The starting design is a 64-residue minibinder that lays two helices against a helical face of its target, a Uma2 family endonuclease from Gemmatimonadota. All structures and binding effects here are model predictions, and experiments might show otherwise.

Target sequence: MPYTQPHPDRTVWTVADLEQLPDDGNRYEILHGELLVKPLPSTGHQRIAIRLSVLAVMWCRAHTGWTVLAPGGVHVSETTWLEPDLAIYAAPESADLSWREMPPPLLVVEVLSPSTRRRDRHRKRPAYLSHGVREVWLVDQGTRSIERWTADSEFPETFRDGISWRTEGTLPPLPISDVELFGPPTT

Starting binder: MSLIEKVQAILERRLTGPYEAFRLLKAADDFEASGSEKARQLFEENGIDVEALAAAPNPDDYDD

Predicted starting complex, target first:
């Protein structure tokens, strides 16, 4: 099998280019044609991601059967492919959809790191919302806060003592306490 | 305490990487629901005796 190398001086990256990259142990995103390398998660980041995954999996199994992926994948376009730390899709887990067929997530969660905080807030968040993601959470371990963004508002809601994810209809909310997400406070 | 919560404790203790952690959480769900042999094998491949973990009253009683 011939070895295919990426085009390192490429000015616009596509999902097809990403699919041709050799497995070098890195995780990649593409944002408006720009190739982004995901940093390795810190220990605190990984604990939060695990906790979110459990809460989301248990809730979706109990109430909806919706697909939870952690990390997720979001095919916005051929020049934008994003991998949030958690995504919940209004599609049954039994559905075998390609990434291009997947609906925009109802919820996307990004756990912020120092190296990606500005990019997540100012670039990825708008990309998710313009794609049709209903709700984006930006989770900050350092401040123990969650910013909730929706397309309907210019500003986030900020939560420090828990958040409830609410969908429409008769479904119960998914409550998440600050201790469940961040662990006991250090006082 | 449910099996998924016991598995969560092990994953946090080990700091298991994101993709493998999620696979094991889903496998815990499947094993608790149906005793899935595929789920049991995934745990075995990761050095977890899922039956022993399920039987332990809490994750601290499981010899990891």
């Amino acid at each position: 099998m011939p070895y295919t190398q990426p085009h390192p001086d490429r000015t616009v990256w596509t999902v097809a280019d990403l699919e041709q990259l050799p497995d070098d142990g890195n995780r990649y995103e593409i944002l408006h044609g720009e190739l982004l390398v995901k940093p390795l998660p810190s220990t605190g980041h990984q604990r939060i991601a695990i906790r979110l995954s459990v809460l989301a999996v248990m809730w979706c199994r109990a109430h909806t059967g919706w697909t939870v992926l952690a990390p997720g994948g979001v095919h916005v376009s051929e020049t934008t492919w994003l991998e949030p730390d958690l995504a919940i899709y209004a599609a049954p887990e039994s559905a075998d959809l390609s990434w291009r067929e997947m609906p925009p997530p109802l919820l996307v969660v990004e756990v912020l790191s120092p190296s990606t905080r500005r990019r997540d807030r100012h670039r990825k968040r708008p990309a998710y919302l313009s794609h049709g993601v209903r709700e984006v959470w930006l989770v900050d371990q350092g401040t123990r806060s969650i910013e909730r963004w929706t397309a309907d508002s210019e500003f986030p809601e900020t939560f420090r003592d828990g958040i409830s994810w609410r969908t429409e209809g008769t479904l119960p909310p998914l409550p998440i306490s600050d201790v469940e997400l961040f662990g006991p406070p250090t006082t | 305490m449910s099996l998924i919560e016991k598995v969560q404790a092990i994953l946090e203790r080990r700091l298991t990487g994101p993709y493998e952690a999620f696979r094991l959480l889903k496998a815990a769900d499947d094993f608790e629901a149906s005793g899935s042999e595929k789920a049991r094998q995934l745990f075995e491949e990761n050095g977890i005796d899922v039956e022993a973990l399920a039987a332990a009253p809490n994750p601290d009683d499981y010899d990891d």

On the binder's first helix, Ile4, Gln8 and Glu12 meet target Met58, Val54 and Ile50, and Glu12 forms a salt bridge with target Arg51. The connecting loop rests by target Thr43, Gln46 and Arg47. The second helix runs from target Pro71 across Val57 to Arg61. Each variant is made from the best design so far, the incumbent, and compared with it.

The first variant makes two swaps in the second helix, p.Pro18Gln and p.Leu25Ile. Pro18 touches target Pro41, Gln46 and Pro71, and Leu25 touches target Val54. Carrying both swaps, the binder forms a stronger predicted interaction than the starting design and becomes the incumbent. Gln18 meets target Ala49, while Ile25 spans target Ser53, Val54 and Val57. Isoleucine's branching may fit this helix better, though either swap could supply the gain.

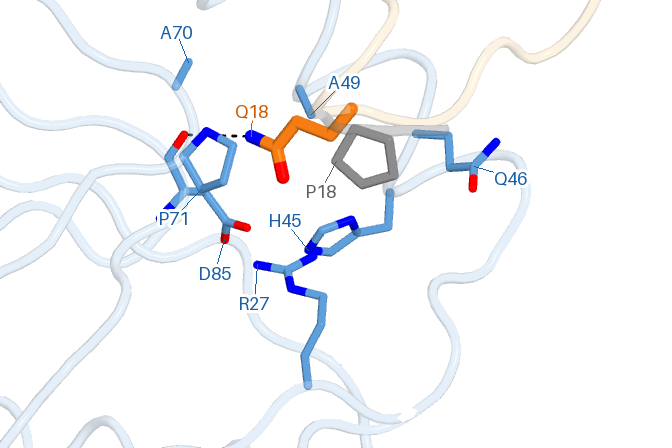
The p.Pro18Gln swap, old side chain gray and new orange, with target residues including Gln46, Ala49 and Pro71 in blue. Here and below, any dashes link polar atoms that lie close in one sampled model; the text goes by what most predictions agree on, which may be fewer bonds.

Next, p.Gln18Ser and p.Phe22Leu replace the glutamine beside target Ala49 and the ring against target Val57, Val68, Leu69 and Ala70. The computed call: worse. Ser18 hydrogen-bonds to target Gln46, but Leu22 keeps only target Ala70, so leucine probably underfills the ring's hydrophobic site.

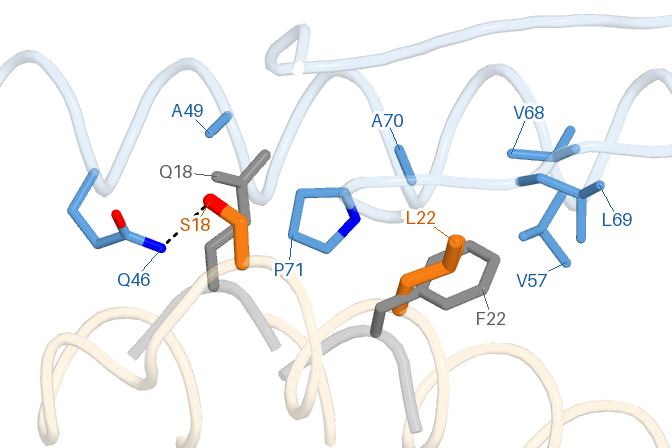
The p.Phe22Leu and p.Gln18Ser swaps with target Gln46, Val57, Val68 and Ala70.

The pair p.Leu15Gly and p.Ile25Leu alters the loop contact with target Thr43 and Arg47 and the contact spanning target Ser53, Val54 and Val57. In this variant, predicted recognition is far poorer. Gly15 has no lasting contact, Leu25 misses target Val57, and binder Leu11 leaves target Ile50. Losing packing at several places may explain the drop.

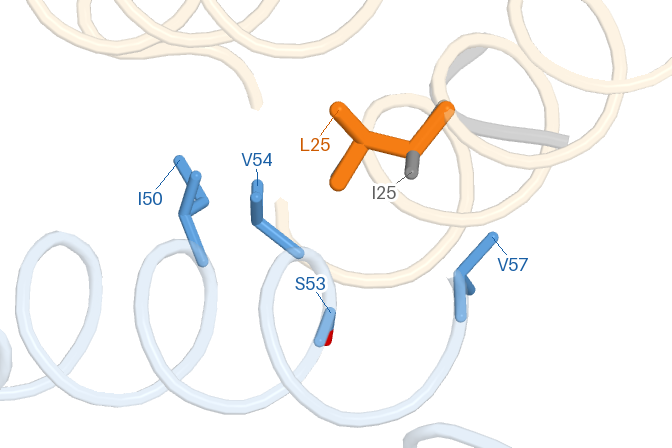
The p.Ile25Leu swap with target Ser53, Val54 and Val57.

With p.Leu15Gln and p.Gln18Ser, the changes fall on the leucine against target Thr43 and Arg47 and the glutamine against target Ala49. The modelled interaction is weaker than the incumbent's. Ser18 reaches target Gln46 and Pro71, but Gln15 retains only target Thr43, and binder Leu11 again loses target Ile50. The new contacts apparently fail to repay the lost packing.

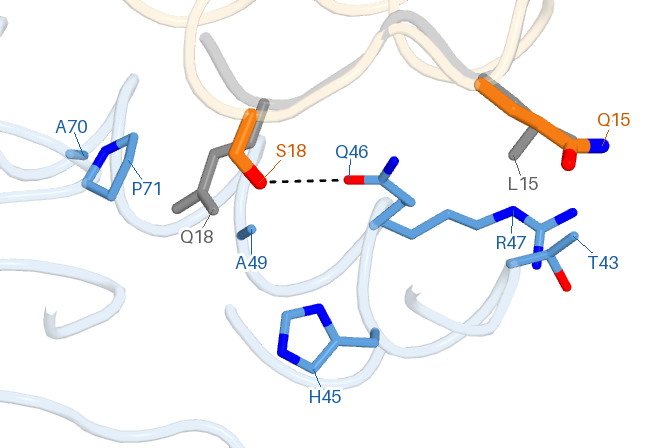
The p.Gln18Ser and p.Leu15Gln swaps with target Thr43, Gln46, Arg47 and Ala49.

Now p.Ile25Ser joins p.Asp29Thr. Ile25 covers target Ser53, Val54 and Val57, while Asp29 touches that last valine and pairs with target Arg61. The predicted call: far worse. No reliable bound arrangement emerges. Small, polar serine probably covers the valines poorly, and threonine cannot form a salt bridge.

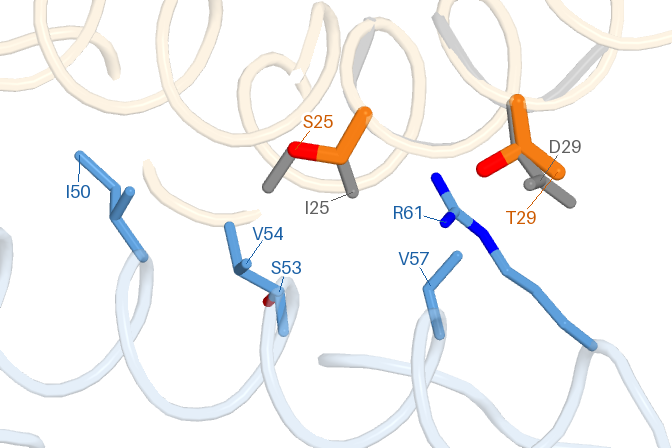
The p.Ile25Ser and p.Asp29Thr swaps, overlaid on the incumbent's pose, with target Val54, Val57 and Arg61.

The same p.Ile25Ser swap comes with p.Glu32Tyr, which replaces another salt-bridge partner of target Arg61. Computed recognition is far poorer, and the binder's placement is uncertain. The shared serine is the natural suspect, although neither variant isolates it.

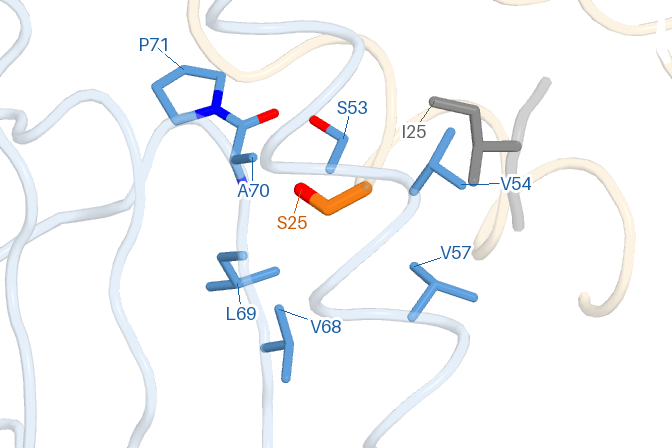
The p.Ile25Ser swap, overlaid on the incumbent's pose, with target Ser53, Val54 and Val57.

The swaps p.Ala21Tyr and p.Asp29Trp put rings where alanine touches target Ile50 and aspartate meets target Val57 and Arg61. Carrying them, the binder has a much weaker predicted interaction. It finds no dependable position, perhaps because one or both rings are too large to fit between the helices.

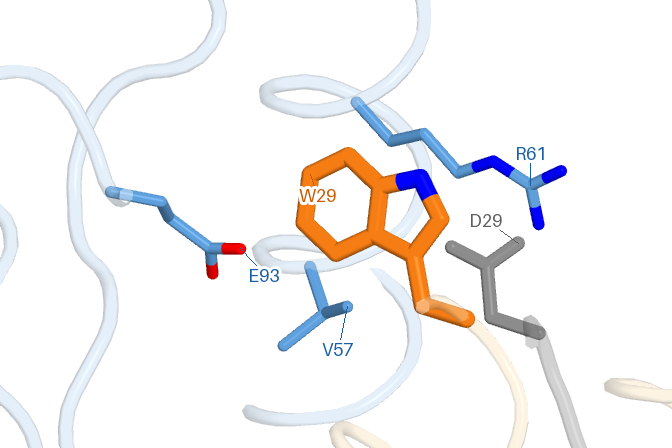
The p.Asp29Trp swap with target Val57, Arg61 and Glu93.

Consider p.Ile4Phe with p.Gln18His. Ile4 lies on target Val54 and Met58, and Gln18 on target Ala49. The modelled call: worse. Phe4 reaches target Val57, Met58 and Arg61, and His18 meets target Ala49, Ala70, Pro71 and Asp85. These broader contacts do not explain the loss.

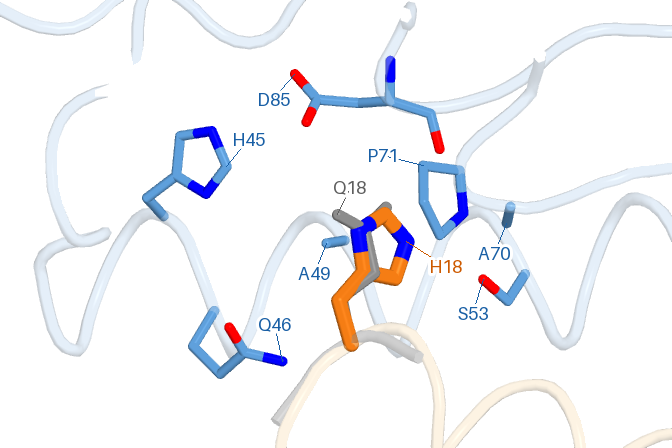
The p.Gln18His swap with target Ala49, Ala70, Pro71 and Asp85.

The neighbouring swaps p.Ile25Gln and p.Lys26Val both replace residues touching target Val57, and the lysine also pairs with target Glu93. Predicted recognition is far poorer, with no trustworthy bound structure. A polar amide facing the target's valines is a plausible cause, in line with the serine variants.

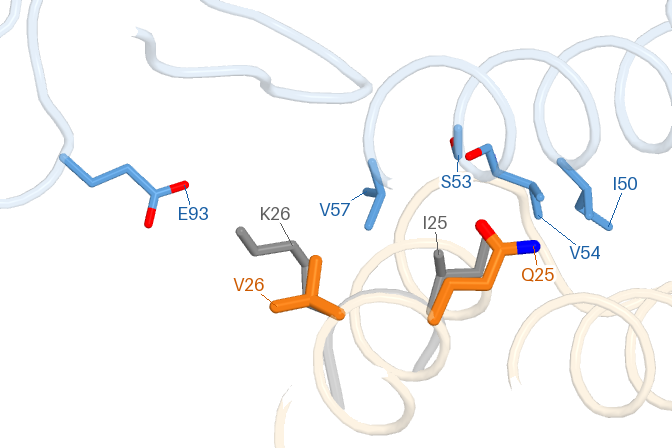
The p.Ile25Gln and p.Lys26Val swaps, overlaid on the incumbent's pose, with target Val54, Val57 and Glu93.

Next, p.Lys26Gln and p.Asp29Leu replace charged residues that touch target Val57 and bridge to target Glu93 and Arg61, respectively. The binder forms a stronger computed interaction, and both swaps are carried forward. Gln26 keeps the valine contact, and Leu29 lies against target Val57, Met58 and Arg61. Binder Asp30 takes over from Glu32 as the arginine's partner, so the design likely benefits from adding hydrophobic cover while retaining a charge pair.

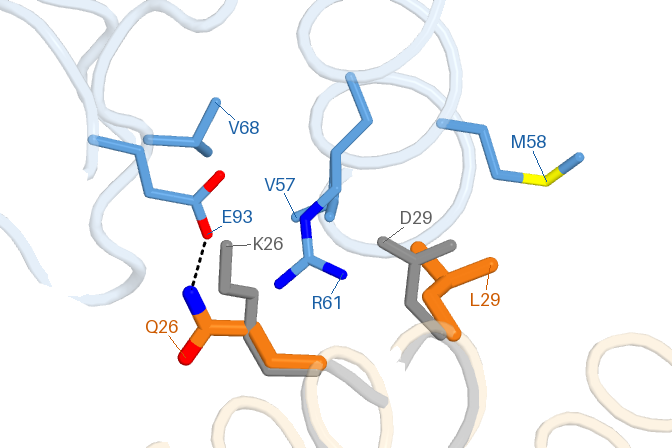
The p.Asp29Leu and p.Lys26Gln swaps with target Val57, Met58, Arg61 and Glu93.

The pair p.Leu11Val and p.Leu29Val shortens the leucine on target Ile50 and the one on target Val57, Met58 and Arg61. The predicted call: far worse. Val11 still meets target Ile50, but Val29 only grazes the surface, and binder Ile25 loses target Ser53. Shortening side chains on both helices may loosen the whole fit.

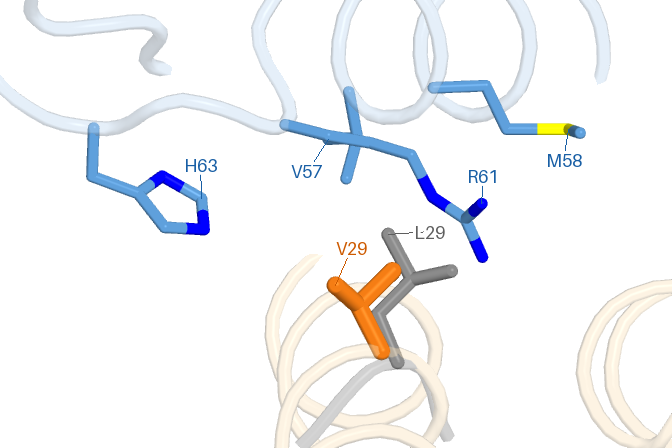
The p.Leu29Val swap with target Val57, Met58 and Arg61.

Here p.Leu29Val accompanies p.Ile25Leu, at the contact with target Ser53, Val54 and Val57. Modelled recognition is poorer. Leu25 keeps those partners, but Val29 holds only target Arg61, which loses its salt bridge to binder Asp30. Leucine's different shape and valine's shorter reach could each contribute.

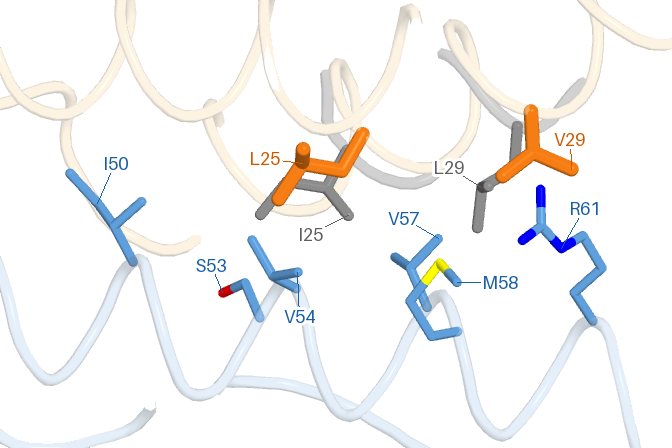
The p.Ile25Leu and p.Leu29Val swaps with target Ser53, Val54, Val57 and Arg61.

The swaps p.Glu5Phe and p.Tyr19Arg replace a glutamate with no stable contact and a tyrosine that now just brushes target Pro71. Carrying them, the binder forms a stronger predicted interaction and becomes the incumbent. Phe5 covers target Val54 and Met58, while binder Leu29 leaves that methionine. Arg19 rests on target Pro71 and pairs with target Glu83, despite the nearby positive charge of target Arg27. The added packing, the salt bridge or both may be responsible.

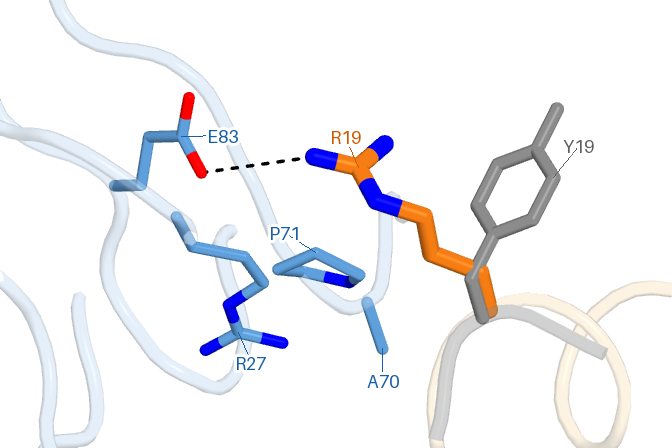
The p.Tyr19Arg swap with target Arg27, Pro71 and Glu83.

Now p.Leu15Gly comes with p.Gln26Lys. Leu15 sits on target Thr43 and Arg47, while Gln26 skims target Val57, Arg61 and Glu93. The computed call: little difference, so the incumbent stays. Gly15 only brushes target Gln46, and Lys26 settles against target Val57. Either lysine offsets the loss or the loop leucine is dispensable in this background.

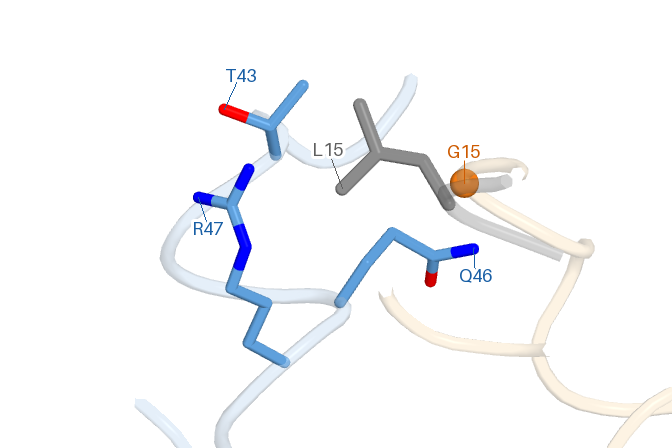
The p.Leu15Gly swap with target Thr43, Gln46 and Arg47.

With p.Leu11Arg and p.Phe22Met, the changes fall on the leucine against target Ile50 and the ring against target Val57, Val68, Leu69 and Ala70. Predicted recognition is far poorer, and the binder cannot be placed reliably. A charge facing a hydrophobic surface and a flexible chain replacing a broad ring are both plausible causes.

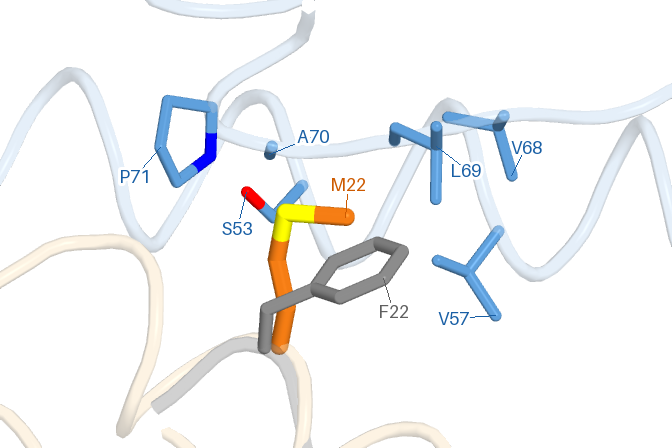
The p.Phe22Met swap, overlaid on the incumbent's pose, with target Val57, Val68, Leu69 and Ala70.

Take p.Gln8Asn with p.Gln18Asp. Gln8 touches target Val54, while Gln18 now meets target Ala49, Ala70 and Pro71 and hydrogen-bonds to the backbone of target Asp85. The modelled interaction is much weaker than the incumbent's, with no settled binding geometry. Both new side chains may fall short, and Asp18 may be repelled by the target's aspartate.

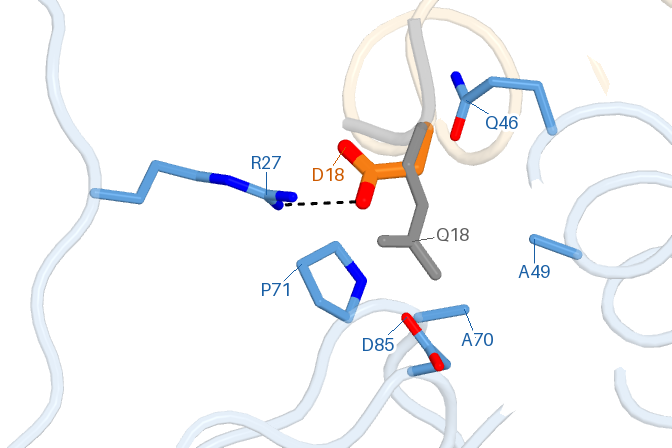
The p.Gln18Asp swap with target Ala49, Pro71 and Asp85.

The pair p.Arg19Glu and p.Asp30Tyr replaces the salt-bridge partners of target Glu83 and Arg61. The predicted call: worse. Glu19 stays on target Pro71 and pairs with target Arg27, while Tyr30 scarcely reaches target Glu93. The new bridge apparently does not make up for those removed.

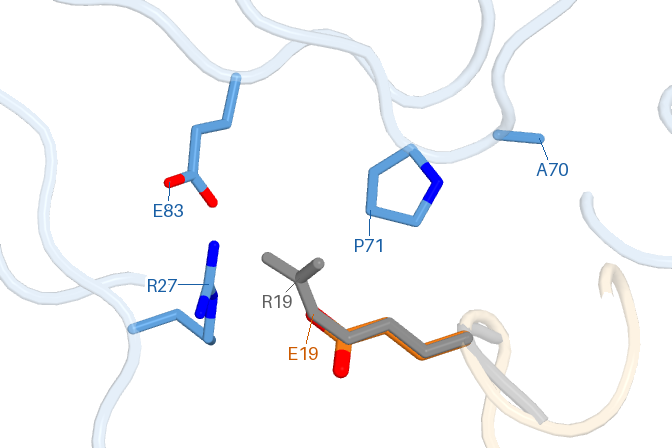
The p.Arg19Glu swap with target Arg27, Pro71 and Glu83.

The swaps p.Ser2Pro and p.Leu29Val alter a serine with no lasting contact and the leucine on target Val57 and Arg61. Predicted recognition is essentially intact, and the incumbent stays. Pro2 has no steady partner either, and Val29 keeps only the arginine. This tolerance suggests that the earlier Val29 variants suffer from their companion swaps or their different background.

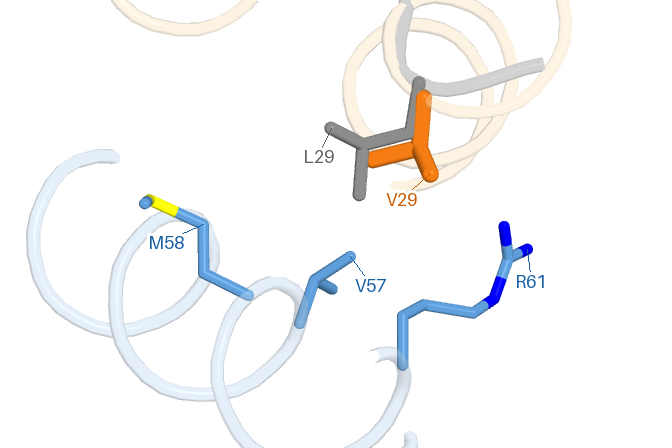
The p.Leu29Val swap with target Val57, Met58 and Arg61.

The best design overall carries p.Glu5Phe, p.Pro18Gln, p.Tyr19Arg, p.Leu25Ile, p.Lys26Gln and p.Asp29Leu. It is predicted to bind far better than the start, with a confidently modelled interface.

Final binder: MSLIFKVQAILERRLTGQREAFRLIQAALDFEASGSEKARQLFEENGIDVEALAAAPNPDDYDD

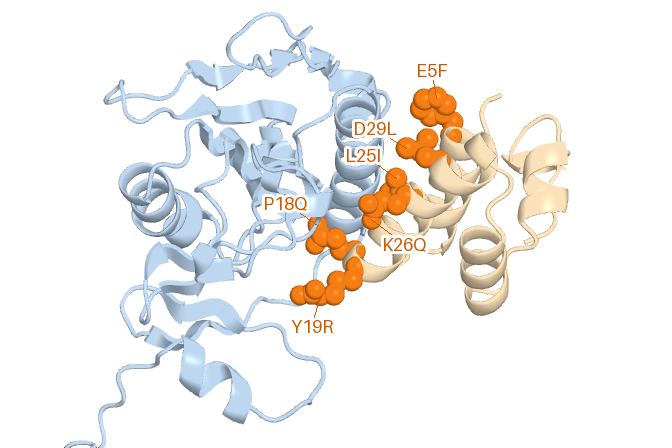
The final complex, with the target pale blue, the binder pale orange and side chains that differ from the start as orange spheres.

Because the swaps come in pairs, preferences at single positions remain inferences. Above all, the predictions favor hydrophobic cover along target Ile50, Val54, Val57 and Met58. Binder Ile25 sits at the centre, Phe22 extends to target Val68, Leu69 and Ala70, and Leu11 and Ala21 cover target Ile50. Ile4 and Phe5 lie over target Val54 and Met58, and position 29 suits an aliphatic residue such as leucine.

Around this core, they favor Gln18 reaching the backbone of target Asp85, with Glu12, Arg19 and Asp30 pairing with target Arg51, Glu83 and Arg61. They argue against polar residues at binder position 25, losing the ring at 22, shortened or charged residues at 11, short polar ones at 18, and bulky rings at 21 and 29 together.